A minibinder against a flavodoxin-like protein

The starting design is a 94-residue minibinder that lays its beta sheet across helices and neighbouring loops of its target, a flavodoxin-like domain-containing protein from an Acidobacteriota bacterium. All structures and binding outcomes here are computational predictions, not experimental measurements.

The target sequence: MAAHILQVAYYDTLQEIRAKMLEAAGYQVTSVLGNDNAMGLNGAVIATADLVVVGFSTPHSVRAAMVHWFKAHYPKIPVVALQFYGWEKFAEADVATLSEDPTIWLAEIASILKS

The starting design: KITRTYKLDDGYEAILTFWKISKSPPLKVISVAVKDPDGFEDQFGQFPEDEAVKKVDKSKIIRGGNPVPLKNSKKFMKELKKVLKEFIEEVKNQ

This is the structural model for those sequences.
């Protein structure tokens, strides 16, 4: 059974390619644009996710709020926050990693899912 | 990964990167970035290799993590697409 990844994105072009990369790595992907749409997903659907990826293409406060909401409502699901700049801080995320190199952020996801 | 830098007119540079994700079948991805004459780098995005030339016309620039409207001239986009096609030809057998 393929691991299920929930992707929260903020720009459709990045959502599309990131979904393709995750699928190519062997994951089942549910994709949503924006925090309101993520919070509006059926809770049973969210509960099946093995990991949440939060994209970077919105102001930092919006991304941090998304991470906070997932950790507050689904604390057992690991949250990966993608960074545009390496200095961006996401204290509540399980991992924060640069988005630029997909081999790196895909490896981080694989590492979390193996543990 | 393979990275090449191409000089464009008016002091711009294109920085193109090839990624191969997974092995069966591989997803081939092209990252497109542009450095302006003052040295500031903007990302146009990441695209499947076989869609990159088409989709770069429709992309927003990613500046500081935020997509912004593209205001590039027809001349600039013609030059960018030219080097993008050249780069794709270079990496096609990877």
């Amino acid at each position: 059974m393929a691991a299920h990844i929930l992707q929260v994105a903020y720009y459709d072009t990045l959502q599309e390619i990131r979904a393709k990369m995750l699928e190519a790595a062997g994951y089942q992907v549910t994709s949503v644009l924006g925090n309101d749409n993520a919070m509006g997903l059926n809770g049973a659907v969210i509960a099946t996710a093995d990991l949440v990826v939060v994209g970077f293409s919105t102001p930092h406060s919006v991304r941090a709020a998304m991470v906070h909401w997932f950790k507050a409502h689904y604390p057992k699901i690991p949250v990966v926050a993608l960074q545009f700049y390496g200095w961006e801080k996401f204290a509540e995320a399980d991992v924060a990693t640069l988005s630029e190199d997909p081999t790196i952020w895909l490896a981080e996801i694989a590492s979390i899912l193996k543990s | 990964k393979i990275t090449r830098t191409y000089k464009l007119d008016d002091g711009y540079e294109a920085i193109l990167t090839f990624w191969k994700i997974s092995k069966s079948p591989p997803l081939k991805v092209i990252s497109v970035a542009v450095k302006d004459p003052d040295g500031f780098e903007d990302q146009f995005g990441q695209f499947p290799e076989d869609e990159a030339v088409k989709k770069v016309d429709k992309s927003k620039i990613i500046r500081g993590g935020n997509p912004v409207p593209l205001k590039n001239s027809k001349k600039f986009m013609k030059e960018l697409k030219k080097v993008l096609k050249e780069f794709i030809e270079e990496v096609k057998n990877q």

Binder strand residues Leu27, Val29, Gln46 and Pro48 cover the target helix bearing Ile17, Lys20, Met21 and Ala24. On one side, the binder's Trp19 and Ile21 meet the target around Pro102; on the other, its Lys60, Ile62 and Pro67 reach the target's Tyr11.

Each step alters the incumbent, the best design so far. Changes are always in the binder, and the residues they touch are the target's.

We begin with Ser22Thr + Val29Thr. Ser22, in a loop, hydrogen-bonds to the backbone of Ala24, while Val29 rests on Ile17 and Met21. The variant ranks worse. Thr22 makes no lasting contact, and Thr29 keeps only Ile17. A hydroxyl probably suits this greasy patch poorly, though either change could be responsible.

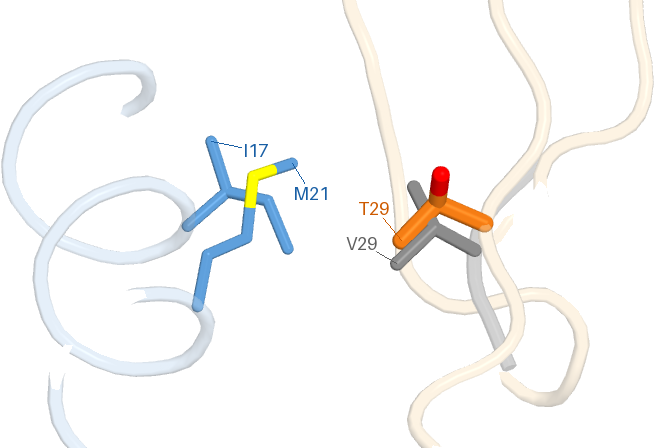
Val29Thr beside the target's Ile17 and Met21, with the old side chain gray, the new one orange and target residues blue. These views use one predicted model apiece and draw its polar contacts as dashes; the text counts only contacts that most of the models share.

Next is Pro48Trp + Pro67Thr. Pro48 sits against Ile17, and Pro67, in a loop, against Tyr11 and Ser57. Predicted affinity falls. Trp48 reaches Lys20 as well as Ile17, but Thr67 lets go of the target and the binder's Ser22 loses Ala24. The bulky ring, or the loss of proline's rigidity, may shift the fit.

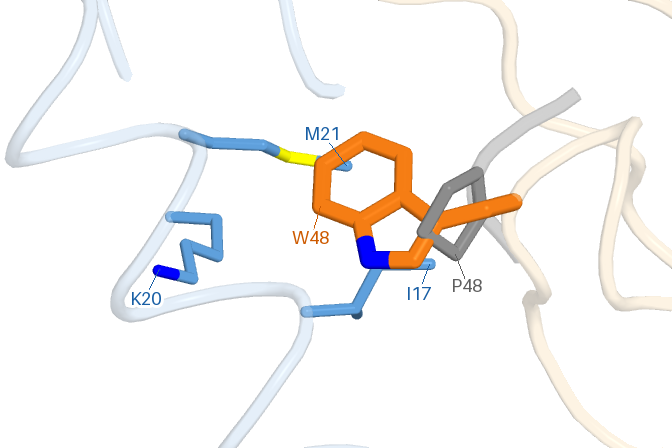
Pro48Trp with the target's Ile17, Lys20 and Met21.

In Gln46Val + Ser59Met, the glutamine lies across Ile17 and Met21 and hydrogen-bonds to the Glu100 backbone; the loop serine only grazes Tyr11. The pair is predicted to impair binding. Met59 settles on Tyr11 and Thr13, but Val46 retains just Ile17. Valine is shorter and has no side-chain amide to bond with, which may outweigh what methionine adds.

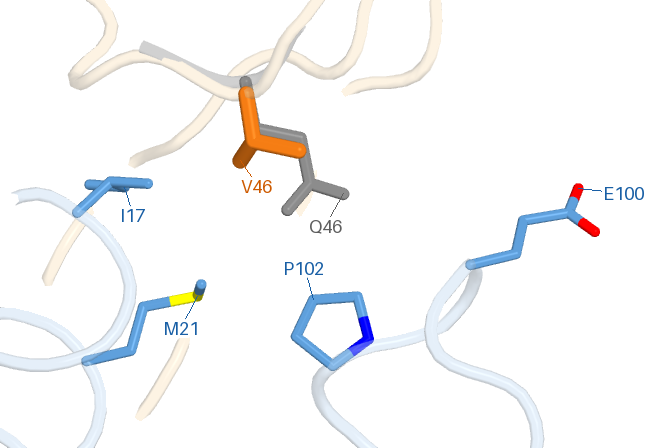
Gln46Val among the target's Ile17, Met21, Glu100 and Pro102.

Leu27Ala stands alone, trimming a side chain that spans Lys20, Met21 and Ala24. It ranks far worse, and no reliable binding arrangement emerges. This single change suggests that the leucine is an anchor, covering helix surface that a methyl group cannot reach.

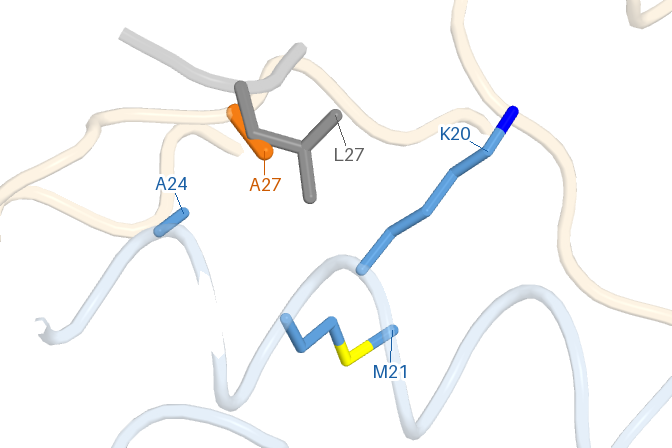
Leu27Ala, laid onto the earlier design's pose, with the target's Lys20, Met21 and Ala24.

Ile61Leu alters a strand position with no persistent target contact. Predicted affinity rises, and this becomes the incumbent. Leu61 also stays clear of the target. Elsewhere, the binder's Gln43 meets Phe84 and its Gly65 forms a backbone hydrogen bond with Thr58, while its Gln46 leaves Ile17 and Met21 and its Glu51 loses a salt bridge to Lys20. The effect seems indirect, perhaps a resettling of the strand.

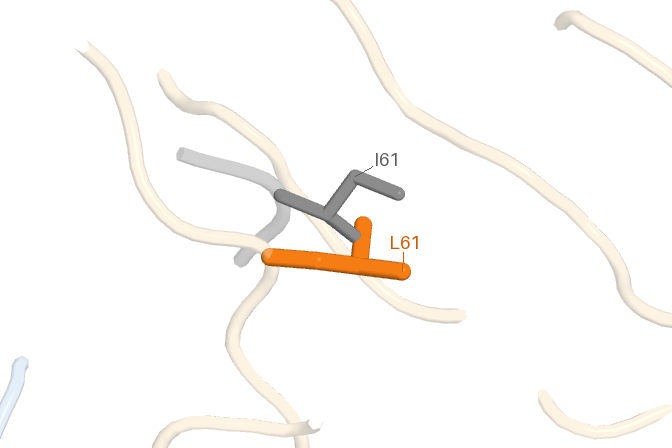
Ile61Leu, with no target residue close enough to draw.

Glu41Ile replaces a loop residue that only brushes Phe84. The ranking is essentially unchanged, so the incumbent stays. Isoleucine is just as marginal there, presumably too distant for its hydrophobicity to count.

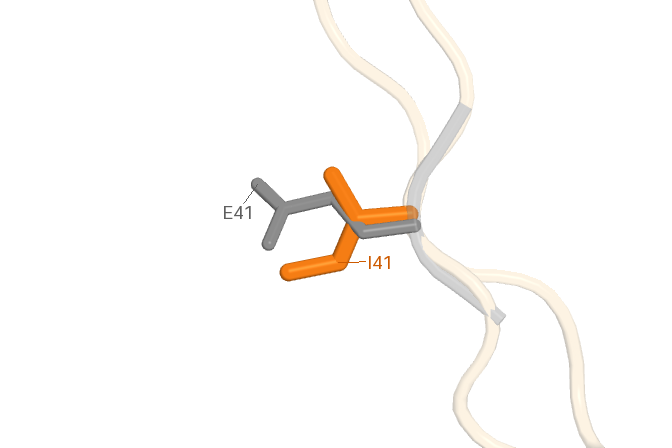
Glu41Ile, with no target residue near enough to show.

Now take Gln46Glu + Pro67Val. In the incumbent, Gln46 still bonds to the Glu100 backbone, and Pro67 has no stable contact. Predicted affinity falls steeply, and the binder finds no convincing placement. Glutamate cannot donate a hydrogen bond as the amide does, and brings negative charge toward the target's Glu100 and Asp101. That is a plausible cause, although losing the proline may contribute.

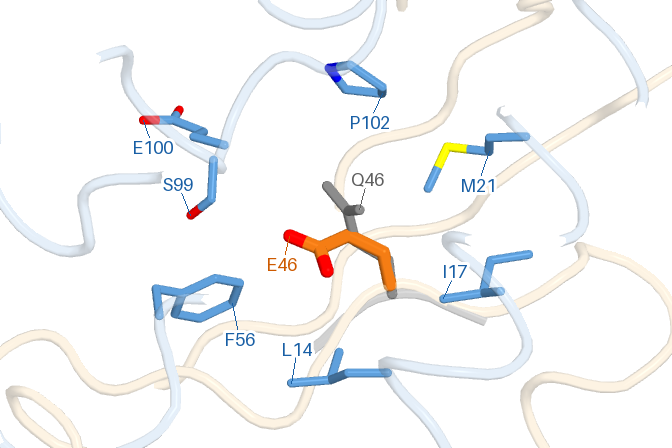
Gln46Glu, laid onto the earlier design's pose, with target residues including Ile17, Met21 and Glu100.

Glu41Lys + Gly64Ile involves two loop residues: Glu41 skims Phe84, and Gly64 skims the target's Arg63, Phe84 and Tyr85. This ranks worse. Lys41 remains peripheral, while Ile64 presses on both aromatic rings and the binder's Glu51 regains Lys20. The contacts don't explain the decline; possibly the loop needs glycine's flexibility.

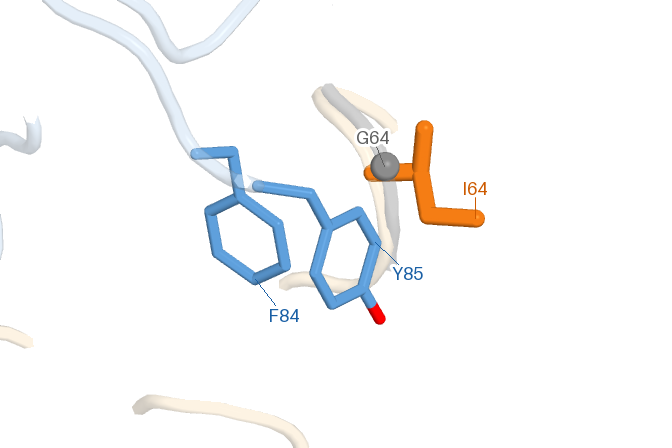
Gly64Ile next to the target's Phe84 and Tyr85.

With Trp19Phe + Ser22Gly, we change a tryptophan lying on Asp101, Pro102 and Thr103, and the serine bonded to Ala24. Together they are predicted to improve binding, and both are carried forward. Phe19 keeps Asp101 and Pro102, while Gly22 hardly reaches Ala24. The binder's Lys1 gains a salt bridge to Asp101, and its Ile21 gains Leu106. Smaller residues may let this edge seat more snugly, but neither can be credited separately.

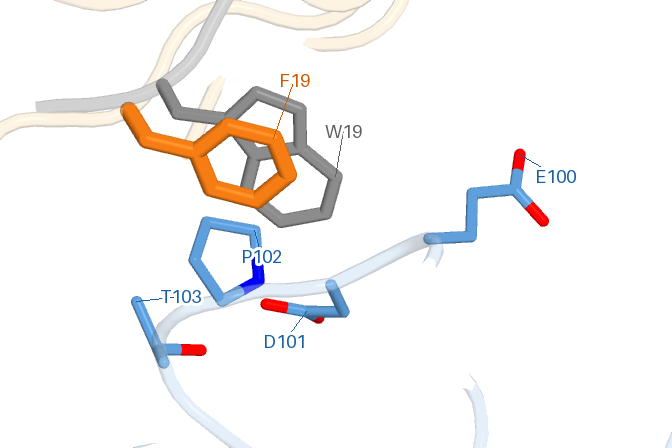
Trp19Phe with the target's Glu100, Asp101, Pro102 and Thr103.

Gly22Val + Gly65Val replaces two loop glycines, one just reaching Ala24, the other bonded backbone to backbone with Thr58. The result ranks far worse. Val22 contacts Ala24 and Ala25, but Val65 loses the hydrogen bond and merely grazes Tyr85, and the binder's Gln43 leaves Phe84. Branched side chains may prevent backbone shapes that these loops need.

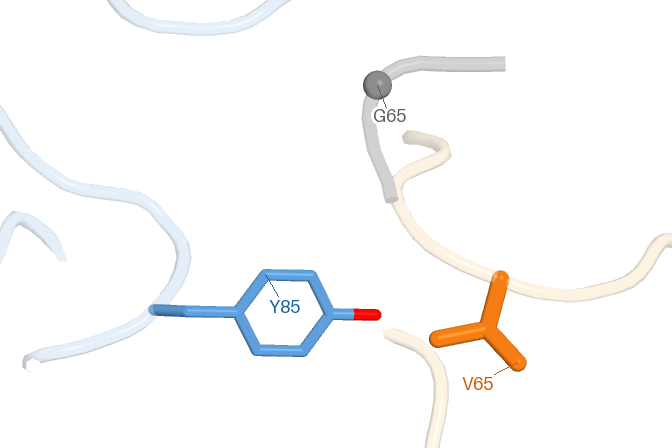
Gly65Val near the target's Tyr85, with the old binder laid onto the new pose.

In Gln43Leu + Glu49Met, the strand glutamine lies on Phe84 and the loop glutamate has no regular partner. Predicted affinity holds about level, and neither change is kept. Leu43 touches both Phe56 and Phe84, while Met49 stays off the target. Leucine suits aromatic neighbours, yet the added contact brings no evident net gain.

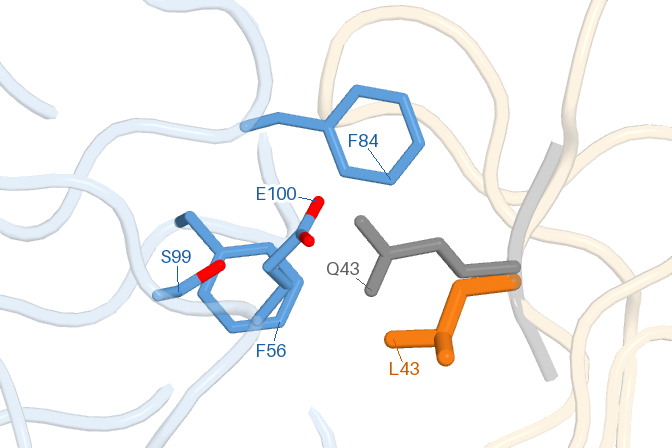
Gln43Leu with the target's Phe56, Phe84, Ser99 and Glu100.

Then comes Pro48Gly + Arg63Leu. Pro48 rests on Ile17, and the binder's Arg63 lightly touches Phe84 and Tyr85. This is predicted to impair binding. Leu63 fits against Phe84, but Gly48 nearly loses Ile17, and the bond from the binder's Gly65 to Thr58 disappears. Those losses may outweigh the new packing.

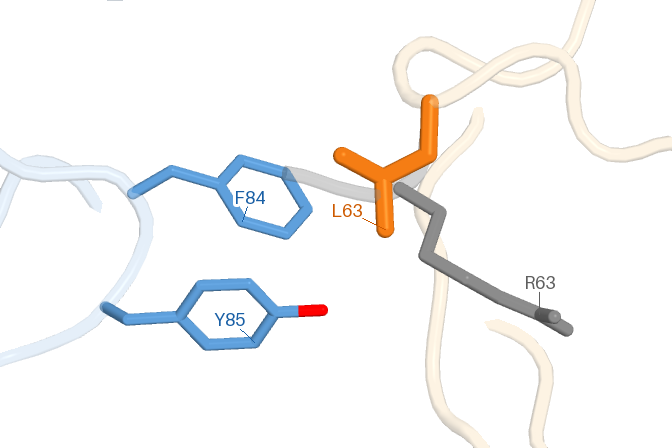
The binder's Arg63Leu beside the target's Phe84 and Tyr85.

Glu41Leu + Ile62Val pairs the glutamate at the fringe of Phe84 and Tyr85 with a strand isoleucine lying on Phe84. Predicted affinity drops. Leu41 stays at the fringe, Val62 only brushes Tyr11 and Phe84, and the binder again loses its bond to Thr58. Since position 41 tolerated isoleucine earlier, the shortening at 62 is the likelier cause.

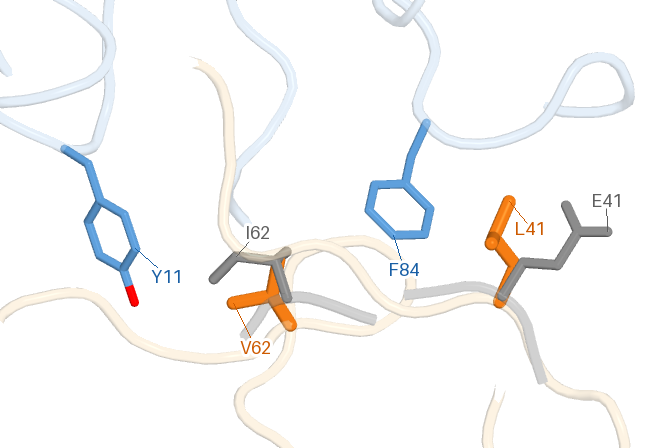
Glu41Leu + Ile62Val with the target's Tyr11 and Phe84.

Ala33Gln + Ser59Ile changes a strand alanine that grazes Glu100 and a loop serine that grazes Tyr11 and Thr13. The variant ranks better and becomes the incumbent. The new side chains themselves do little, Gln33 skimming Phe84 and Ile59 skimming Tyr11. However, the binder's Asp42 now lies on Phe84 and hydrogen-bonds to Tyr85, and its Phe44 reaches Leu14, though its Gln43 leaves Phe84. The benefit probably comes through this repositioning, and could stem from either change.

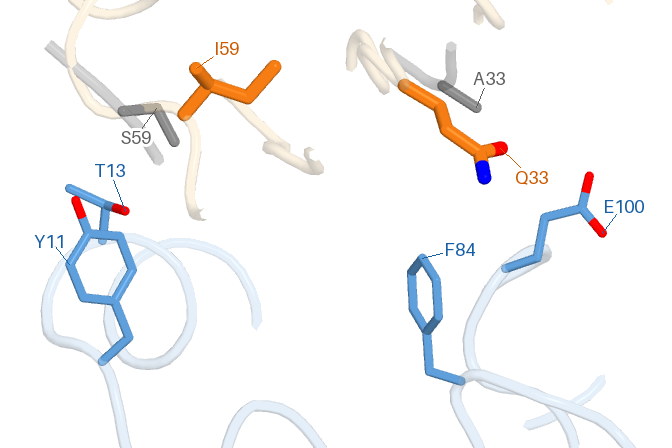
Ser59Ile + Ala33Gln with the target's Tyr11, Thr13, Phe84 and Glu100.

In Gln33Gly + Phe44Leu, the glutamine is in light contact with Phe84, and the phenylalanine nestles among Leu14, Phe56 and Phe84. Predicted affinity falls sharply. Gly33 has no lasting contact and Leu44 scarcely reaches Leu14, while the binder's Lys58, Lys60 and Ile62 lose Tyr11, Ser57 and Phe56, respectively. Leucine probably underfills the space the ring occupied, though glycine may also weaken its strand.

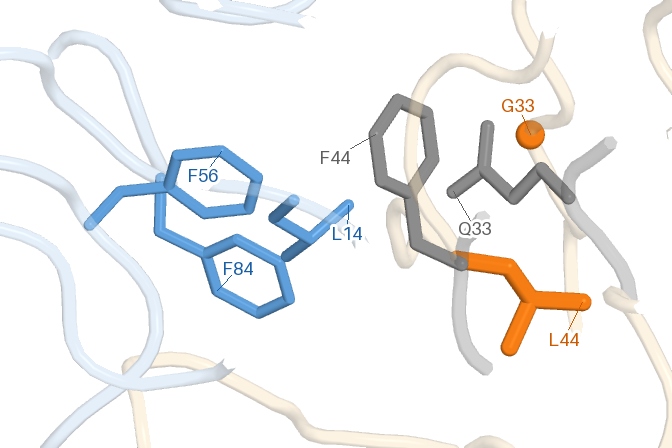
Phe44Leu + Gln33Gly with the target's Leu14, Phe56 and Phe84.

Glu51Asp + Lys55Arg keeps the charges of two residues that form salt bridges in the incumbent, Glu51 with Lys20 and Lys55 with Glu16. It ranks far worse. Arg55 holds Glu16, but Asp51 loses its partner, and the binder's Asp42 and Phe44 lose Tyr85 and Leu14. Aspartate may be too short, but Ile61Leu ranked better despite losing the same bridge, so the wider disturbance probably matters too.

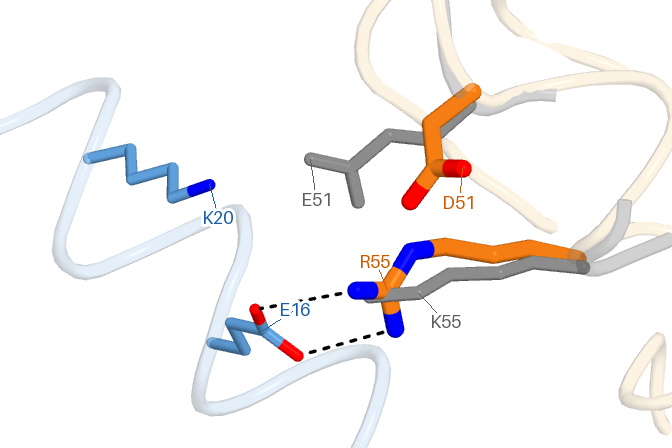
Lys55Arg + Glu51Asp with the target's Glu16 and Lys20.

The best design overall is thus the incumbent established by Ala33Gln + Ser59Ile, which also carries Ile61Leu and Trp19Phe + Ser22Gly. It ranks far better than the start, and its interface is modelled with confidence.

Its sequence: KITRTYKLDDGYEAILTFFKIGKSPPLKVISVQVKDPDGFEDQFGQFPEDEAVKKVDKIKLIRGGNPVPLKNSKKFMKELKKVLKEFIEEVKNQ

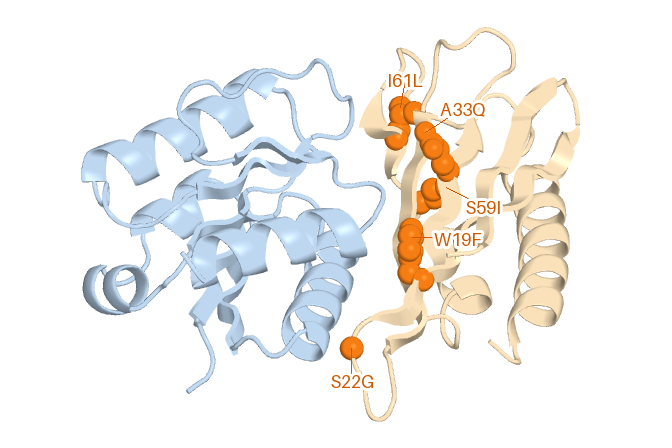
The final complex, with the target pale blue, the binder pale orange and side chains that differ from the start as orange spheres.

What, then, does this target want? The predictions favor hydrophobic cover for its Ile17, Met21 and Ala24, supplied by the binder's Leu27, with the clearest evidence, along with Ile21, Val29 and Pro48. They favor an aromatic ring at binder position 44 against Leu14, Phe56 and Phe84, a full-length isoleucine at 62 beside it, and phenylalanine at 19 over Pro102. Around the rim, the preferred design pairs its Lys1 with Asp101, Glu51 with Lys20 and Lys55 with Glu16, and bonds its Asp42 and Arg63 to Tyr85.

The predictions argue against shrinking the central side chains, replacing the neutral Gln46 with an acid or valine, and putting branched residues in place of the binder's glycines at 22, 64 and 65, although most of this evidence comes from paired changes. Extra hydrophobic contact at the edges is not enough by itself; the favored changes are ones that seem to help neighbouring residues settle onto the target.